# Mutating an antibody Fv against a Pseudomonas DUF1652 protein

The binder, an antibody Fv, covers a largely helical surface of a Pseudomonas DUF1652 domain-containing protein. This surface joins the N-terminus and an early helix to a later loop and helix, where arginines lie among hydrophobic residues.

Target: MFSKTDIQRVLETAFLPSKCECVVALDETFSVKLLHPESGDIQLYVKGLSLSEVESSRSIARLVLSLREQRDLMGLMDLSMRRSA

Starting design: VH: DVQLQESGPSLVKPSQTLSLTCSVTGDSLSIGEYSWIRKFPGNRLEYMGYVDGEGEVFYNPSLKSRISITRDTSKNQYYLDLNSVTTEDTATYYCANDLDGYWGQGTLVTVSA VL: DIVLTQSPATLSVTPGNSVSLSCRASQSVSIFLHWYQQKSHESPRLLIKFAYYLASGIPSRFSGSGSGTDFTLSINSVETEDFGMYFCQQDYNPQSTFGGGTKLEIK

The predicted pose of the binder on its target:
Amino acid sequence: MFSKTDIQRVLETAFLPSKCECVVALDETFSVKLLHPESGDIQLYVKGLSLSEVESSRSIARLVLSLREQRDLMGLMDLSMRRSA
Amino acid sequence: DVQLQESGPSLVKPSQTLSLTCSVTGDSLSIGEYSWIRKFPGNRLEYMGYVDGEGEVFYNPSLKSRISITRDTSKNQYYLDLNSVTTEDTATYYCANDLDGYWGQGTLVTVSA
Amino acid sequence: DIVLTQSPATLSVTPGNSVSLSCRASQSVSIFLHWYQQKSHESPRLLIKFAYYLASGIPSRFSGSGSGTDFTLSINSVETEDFGMYFCQQDYNPQSTFGGGTKLEIK
Repeated sequence: MFSKTDIQRVLETAFLPSKCECVVALDETFSVKLLHPESGDIQLYVKGLSLSEVESSRSIARLVLSLREQRDLMGLMDLSMRRSA
Repeated sequence: DVQLQESGPSLVKPSQTLSLTCSVTGDSLSIGEYSWIRKFPGNRLEYMGYVDGEGEVFYNPSLKSRISITRDTSKNQYYLDLNSVTTEDTATYYCANDLDGYWGQGTLVTVSA
Repeated sequence: DIVLTQSPATLSVTPGNSVSLSCRASQSVSIFLHWYQQKSHESPRLLIKFAYYLASGIPSRFSGSGSGTDFTLSINSVETEDFGMYFCQQDYNPQSTFGGGTKLEIK
């Protein structure tokens, strides 16, 4: 049986080498903050995720893949904005 | 508490539909994912598909349109239908829940003329 | 499909010795690699979930390691009840797959 703390640890491990901060709120939502392992810069910060999205191994995998894609997109947008500035 | 049990015929003729039931106790089909897996002679395991807590399904592409997984939440049961079976479908069929990794005892289905 | 290759196919061991079983994925599955044991005439039993996490009721002599494509199940000081088949499974994508298994047998 997997507790909220176990799922938090699974999510934090799944994003290595990026540092992951996963916080469960009282309203049964959680947030994921991904940090660059060297600079500490925030790569992605998503709030308001439902705990219903982590009710299976596959839903956890889908969430991880989705957040990786969002992080990668944010990185491309940041590079584009630096070139225009 | 969580128990899964497969039921259905042990012998099916080629070209017929294999139909199995998984009865779940101690857990709710409205949460998580519930799967069908089969084990062929020679110990090869094949993942067949799942139904999730919202009733959405996924099917192994190798089974194409032959497979259907459905559920009845009022009975806390989910079902496997595999159409147009051949002797290559002879296997032990298991139902399982995803996150906790509980499997039923398995039911051997032989496809033979 | 993500192919899982288990090695060796058969592993003979004297009780009391330690062993390691390998599972390699054809592409990264992150930590979504799970280990099952299946003894004769029994259904599979979950040993390790998410590469590392020991399932409830499983003895501490079992441990898992690895991520990405290379995974290991370790059994410290094999006991007679440990003989049987061991399978790895990935569910990183919707089409879950299993390895071909390693048979652990008495030497």

All structures and outcomes are computed rather than measured, with each effect reflecting how a modelled interface is rated. Binder residues are labelled HC (heavy chain) or LC (light chain) and numbered sequentially along each chain; unlabelled residues are the target's. Each design is built on and compared with the baseline, the best design so far.

## HC Asp52Asn and LC Tyr53Phe

HC Asp52 in CDR-H2 has no stable contact, while LC Tyr53 in CDR-L2 rests against target Phe2, Arg9 and Val10. Grafting both mutations onto the starting design improves its predicted grip, and both are kept. LC Phe53 trades Phe2 for Thr13, and HC Asp100 gains a hydrogen bond to the Phe2 backbone. The less polar ring may suit this helix face, though neither mutation is tested alone.

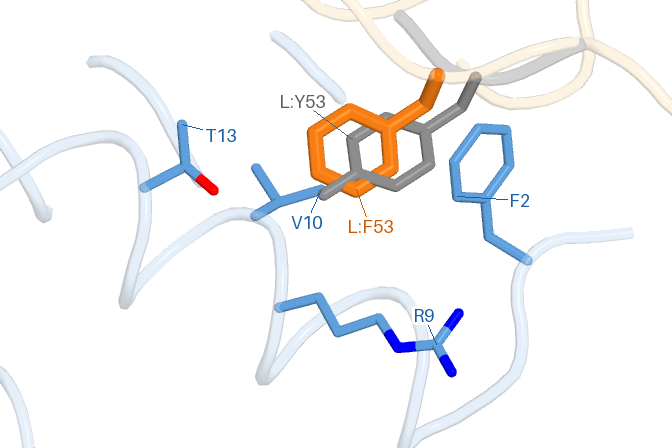
LC Tyr53Phe, with the old side chain gray, the new one orange and target Phe2, Arg9, Val10 and Thr13 blue. Only one of the repeated predictions is pictured each time, with dashes for its possible hydrogen bonds; the text counts only contacts that most of the models share.

## HC Glu33Pro/Gly53Ser

HC Glu33 in CDR-H1 hydrogen-bonds to Ser56 and forms a salt bridge with Arg58; HC Gly53 has no lasting contact. The predicted binding outcome is a loss, so the baseline stands. Proline retains only packing against Ser56, and HC Asp98 also loses its Arg58 bridge. Poorer charge pairing with this arginine is a likely cause.

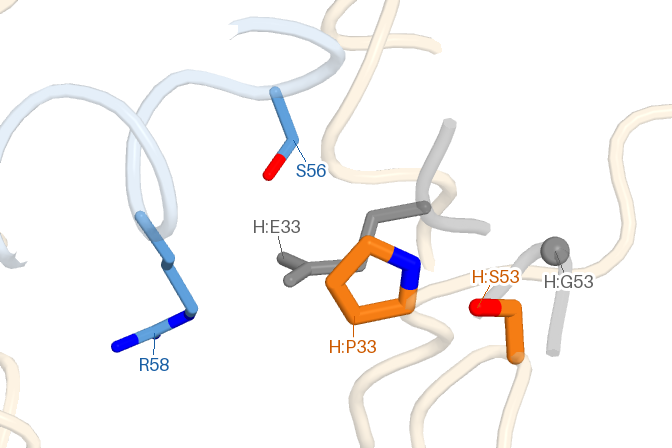
HC Glu33Pro/Gly53Ser with target Ser56 and Arg58.

## HC Glu33Pro/Phe58Gly and LC Asp91Gly

HC Glu33 engages Ser56 and Arg58, and HC Phe58 has no stable contact. LC Asp91 in CDR-L3 hydrogen-bonds to Ser57 and lies against Arg58. In silico, these mutations should lower affinity sharply, and the design is dropped. The model cannot place the binder reliably, so contacts offer no explanation.

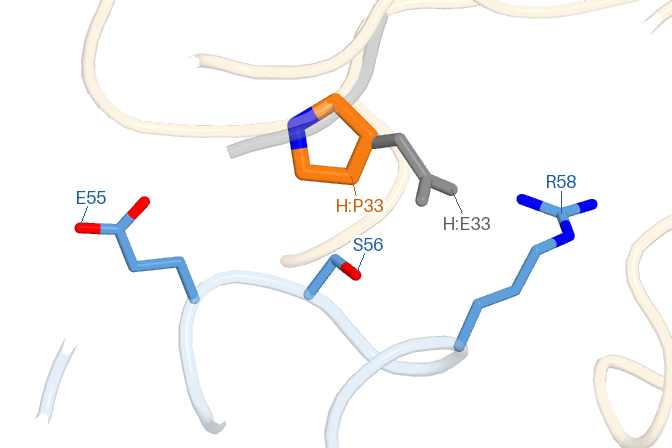
HC Glu33Pro laid onto the earlier pose, with target Glu55, Ser56 and Arg58.

## LC Tyr52Gln/Asp91Gly/Pro94Asp

LC Tyr52 touches Thr13, LC Asp91 engages Ser57 and Arg58, and the LC Pro94 backbone hydrogen-bonds to Arg58. With these mutations swapped in, the Fv ends up a stronger predicted binder and becomes the baseline.

LC Asp94 forms salt bridges with Arg58 and Arg62, the LC Gly91 backbone hydrogen-bonds to Ser57 and the Arg58 backbone, and LC Gln52 only grazes Thr13. Elsewhere, LC Lys49 pairs with Asp6. Glycine plausibly permits a close approach while the new acid matches the arginines, but their contributions cannot be separated.

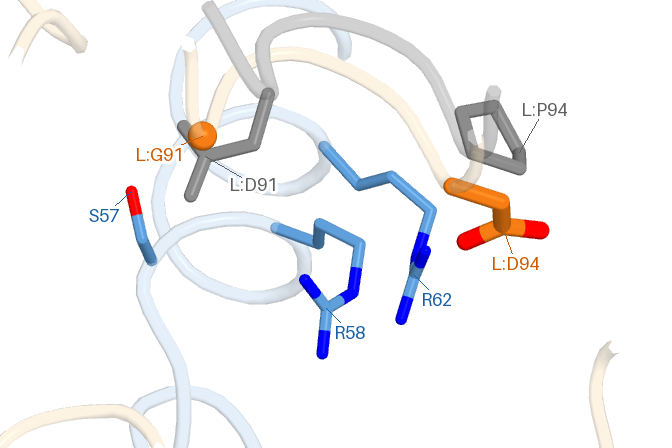
LC Asp91Gly/Pro94Asp with target Ser57, Arg58 and Arg62.

## HC Gly32Ile and LC Phe50Tyr

HC Gly32 brushes Met1 and Glu55, while LC Phe50 in CDR-L2 sits against Phe2, Val10, Ser57 and Ile60. This variant shows a computed loss in affinity and is set aside. LC Tyr50 lacks the Ile60 contact, and HC Ile32 merely skims Glu55. A hydroxyl may fit poorly in the mostly nonpolar patch around the ring.

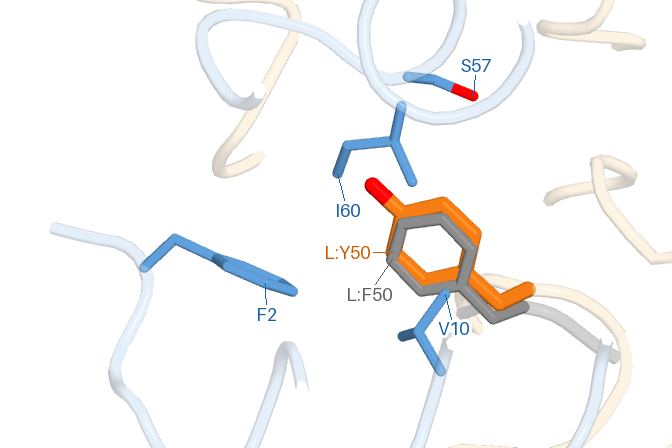
LC Phe50Tyr with target Phe2, Val10, Ser57 and Ile60.

## HC Gly32Asp/Tyr50Trp and LC Gly91Pro

HC Gly32 lies at the interface edge, HC Tyr50 leans on Arg58, and the LC Gly91 backbone bonds to Ser57 and Arg58. The modelled interaction suffers, leaving the baseline in place. HC Trp50 still meets Arg58, but LC Pro91 loses the hydrogen bonds, as does HC Tyr47 with Arg58. Proline's rigid backbone, which lacks an amide hydrogen, may be responsible.

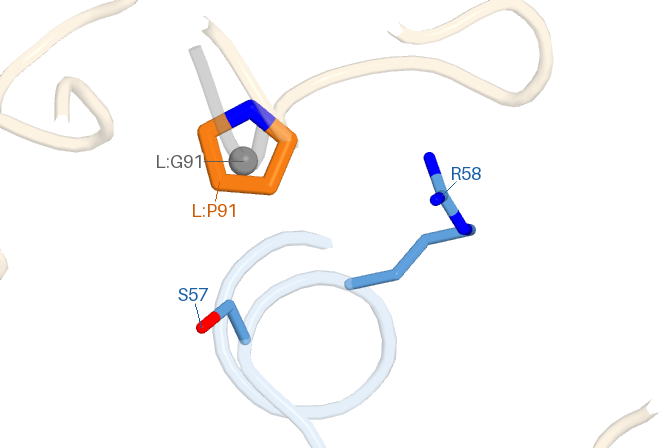
LC Gly91Pro with target Ser57 and Arg58.

## LC Gly91Asn/Ser96Thr

In CDR-L3, LC Gly91 bonds to Ser57 and Arg58, and LC Ser96 to Arg58. Adding these mutations loosens the predicted grip, and neither is kept. LC Thr96 preserves its bond and LC Asn91 bonds to Ser57, but the backbone link to Arg58 disappears. HC Glu33 also releases Ser56 and LC His34 loses its Ser57 bond, suggesting that added bulk disturbs the fit.

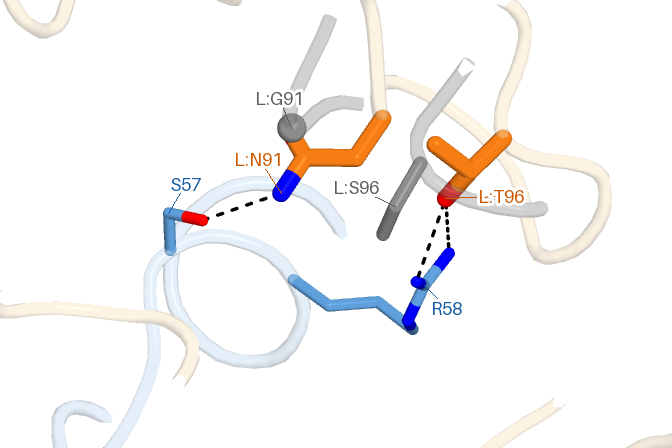
LC Gly91Asn/Ser96Thr with target Ser57 and Arg58.

## HC Asp100Leu and LC Phe50Thr

HC Asp100 in CDR-H3 touches Met1, and LC Phe50 spans Phe2, Val10, Ser57 and Ile60. The predicted outcome is a large loss, and the baseline holds. HC Leu100 still touches Met1, whereas LC Thr50 reaches only Val10. Threonine is probably too small to cover the patch.

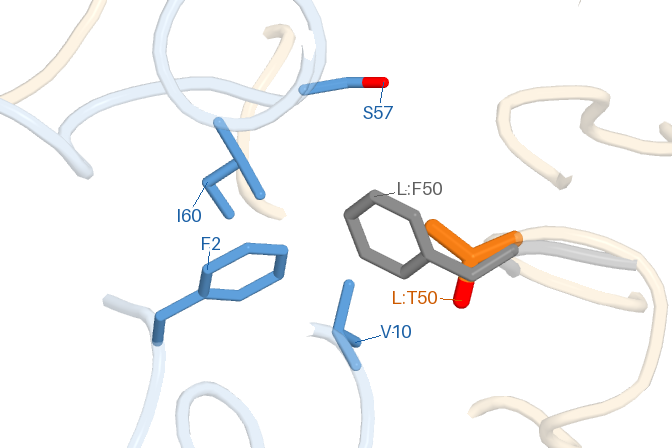
LC Phe50Thr with target Phe2, Val10, Ser57 and Ile60.

## LC Phe32Tyr/Gly91Arg

LC Phe32 in CDR-L1 covers Ile60, Ala61 and Val64, while LC Gly91 holds Ser57 and Arg58. By computation, the pair should lower affinity greatly, and it is discarded. The binder shifts position, and neither new residue makes a stable contact. A long, positive side chain near Arg58 could cause both crowding and repulsion.

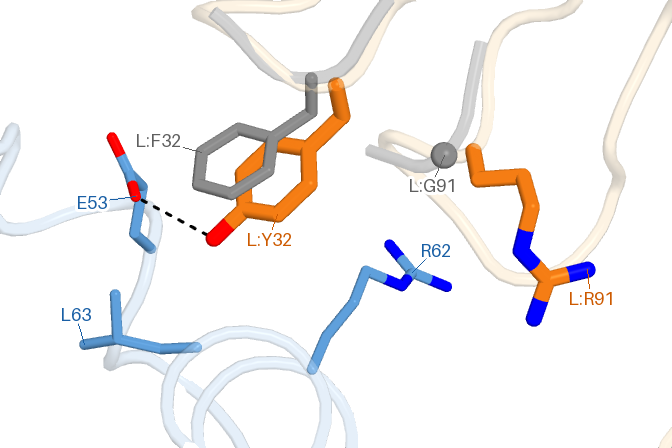
LC Phe32Tyr/Gly91Arg, with the old binder laid onto the new pose, and target Glu53, Arg62 and Leu63.

## HC Gly32His and LC Tyr92Lys

HC Gly32 grazes Met1 and Glu55, and LC Tyr92 in CDR-L3 rests on Leu65. These swaps give a far weaker predicted binder, which is not retained. No reliable placement emerges, so it is only conjecture that lysine suits this hydrophobic, arginine-flanked spot poorly.

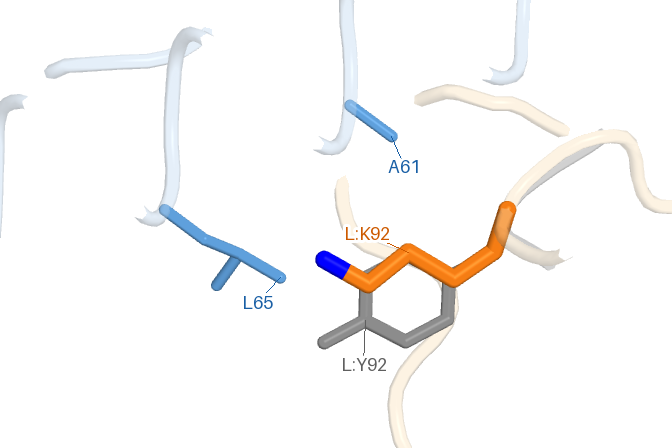
LC Tyr92Lys laid onto the earlier pose, with target Ala61 and Leu65.

## LC Phe50Gln/Gly91Gln

LC Phe50 covers the patch around Val10 and Ile60, and LC Gly91 bonds to Ser57 and Arg58. The variant registers a large loss in computed affinity and is dropped. LC Gln50 exchanges the ring's packing for a Ser57 hydrogen bond, while LC Gln91 keeps only the Arg58 backbone link. A polar bond seems a poor substitute for hydrophobic burial here.

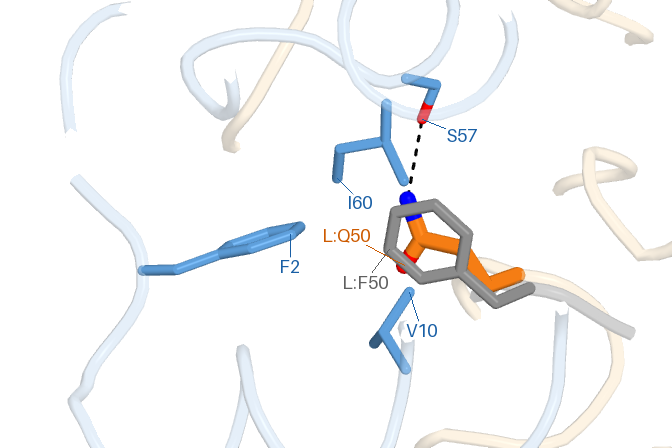
LC Phe50Gln with target Phe2, Val10, Ser57 and Ile60.

## LC Ser30Glu/Tyr92Phe

LC Ser30 in CDR-L1 scarcely reaches Arg68, and LC Tyr92 lies on Leu65. The predicted interaction benefits, making this design the baseline. LC Glu30 forms a salt bridge with Arg68 and LC Phe92 covers both Ala61 and Leu65, although LC Phe32 leaves Val64. Charge pairing, broader nonpolar packing or both could explain the gain.

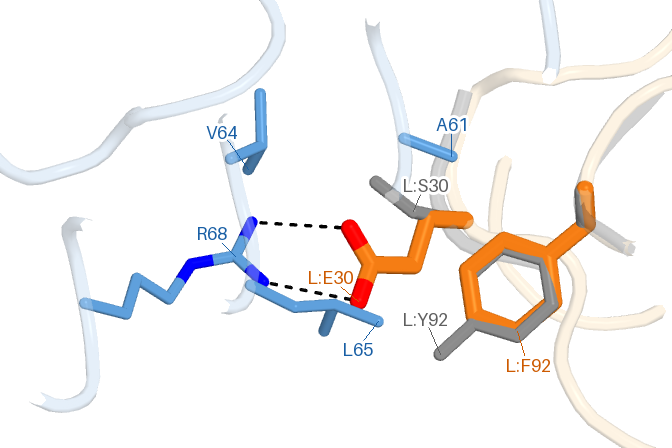
LC Ser30Glu/Tyr92Phe with target Ala61, Val64, Leu65 and Arg68.

## HC Glu54Lys/Glu56Asp/Asp100Asn

In CDR-H2, HC Glu54 sits near the like-charged Glu55, and HC Glu56 has no stable contact. HC Asp100 hydrogen-bonds to the backbone of Met1 and Phe2. Grafting in these mutations leaves the predicted grip about unchanged, so the baseline stays. HC Asn100 preserves the bonds, suggesting that they need no charge, and removing the like-charge pairing brings no evident benefit.

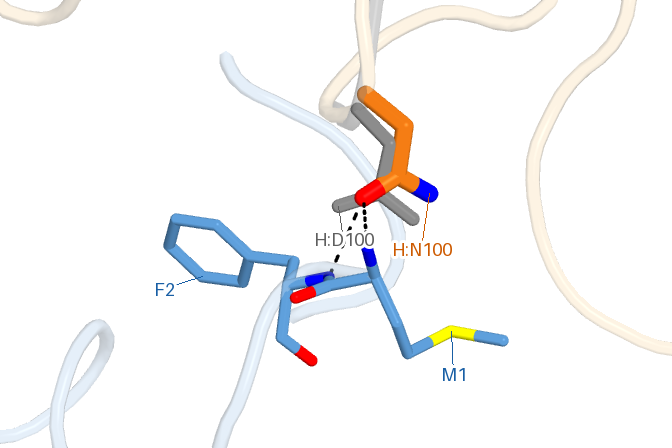
HC Asp100Asn with target Met1 and Phe2.

## HC Asp98Tyr/Asp100Met

In CDR-H3, HC Asp98 touches Ser56 and bonds to the Ser57 backbone, while HC Asp100 holds the target's N-terminus. The predicted outcome is a wash, and neither mutation is adopted. HC Tyr98 meets Met1, and HC Met100 has no lasting contact. The lost hydrogen bonds may contribute little, or the new packing may offset them.

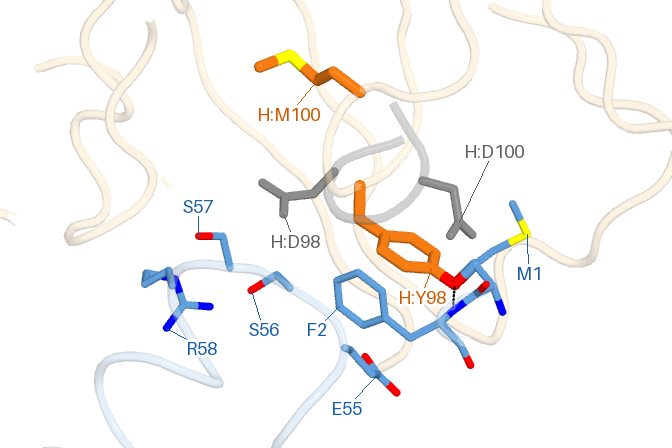
HC Asp98Tyr/Asp100Met with target Met1, Phe2 and Glu55 through Arg58.

## LC Phe32Leu/Phe53Ile

LC Phe32 lies against Ile60 and Ala61, and LC Phe53 against Arg9, Val10 and Thr13. In silico, these mutations should lower affinity steeply, and the baseline remains. LC Leu32 trades Ile60 for Ser57, and LC Ile53 loses Thr13. Branched side chains probably cover these helices less well than flat rings.

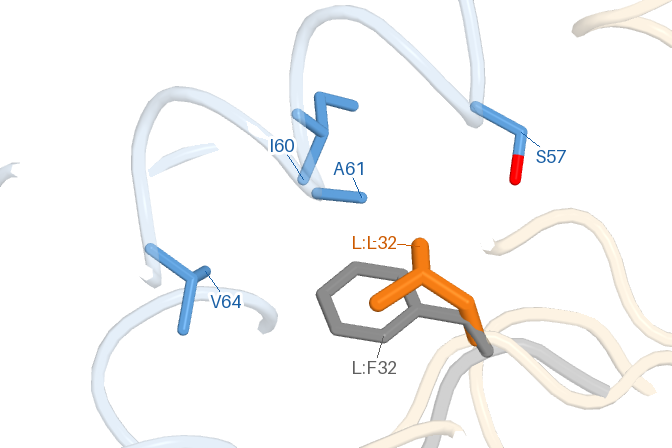
LC Phe32Leu with target Ser57, Ile60, Ala61 and Val64.

## HC Ile31Phe/Glu54Lys

HC Ile31 in CDR-H1 skims Met1, and HC Glu54 lies near Glu55. With both swapped, the Fv is predicted to bind much like the baseline, which is retained. HC Phe31 reaches Leu51 and Glu55, but losses elsewhere, including the bridge from LC Lys49 to Asp6, may cancel that packing.

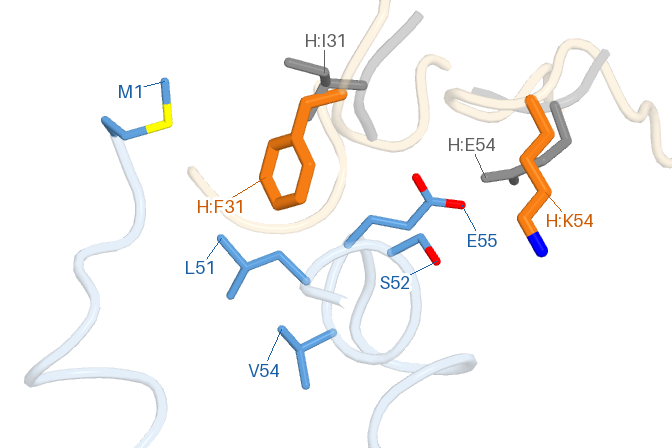
HC Ile31Phe/Glu54Lys with target Met1, Leu51, Ser52, Val54 and Glu55.

## The resulting design

The best design carries HC Asp52Asn and LC Ser30Glu/Tyr52Gln/Tyr53Phe/Asp91Gly/Tyr92Phe/Pro94Asp. Its interface is confidently modelled, and its predicted binding is far better than the starting design's.

Sequence: VH: DVQLQESGPSLVKPSQTLSLTCSVTGDSLSIGEYSWIRKFPGNRLEYMGYVNGEGEVFYNPSLKSRISITRDTSKNQYYLDLNSVTTEDTATYYCANDLDGYWGQGTLVTVSA VL: DIVLTQSPATLSVTPGNSVSLSCRASQSVEIFLHWYQQKSHESPRLLIKFAQFLASGIPSRFSGSGSGTDFTLSINSVETEDFGMYFCQQGFNDQSTFGGGTKLEIK

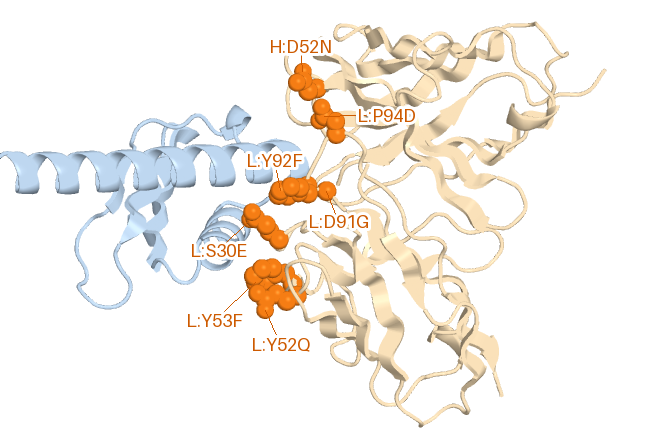
The whole final complex, with the target pale blue, the binder pale orange and mutated side chains as orange spheres.

## What this target wants from a binder

The predictions favor acids facing the target's arginines: HC Glu33 at Arg58, LC Asp94 at Arg58 and Arg62, and LC Glu30 at Arg68. They also favor phenylalanines at LC 32, 50, 53 and 92 over the hydrophobic helix faces, and glycine at LC 91, alongside LC Asp94, for backbone bonds to Ser57 and Arg58. HC 31, 54, 56, 98 and 100 appear more tolerant.

Because mutations come in groups, these assignments are inferences. They argue against proline at HC 33, replacing the glycine at LC 91 once it is in place, and smaller or more polar residues at those phenylalanine positions. Every design that replaces HC Gly32 also fares worse, though its accompanying mutations may be the cause.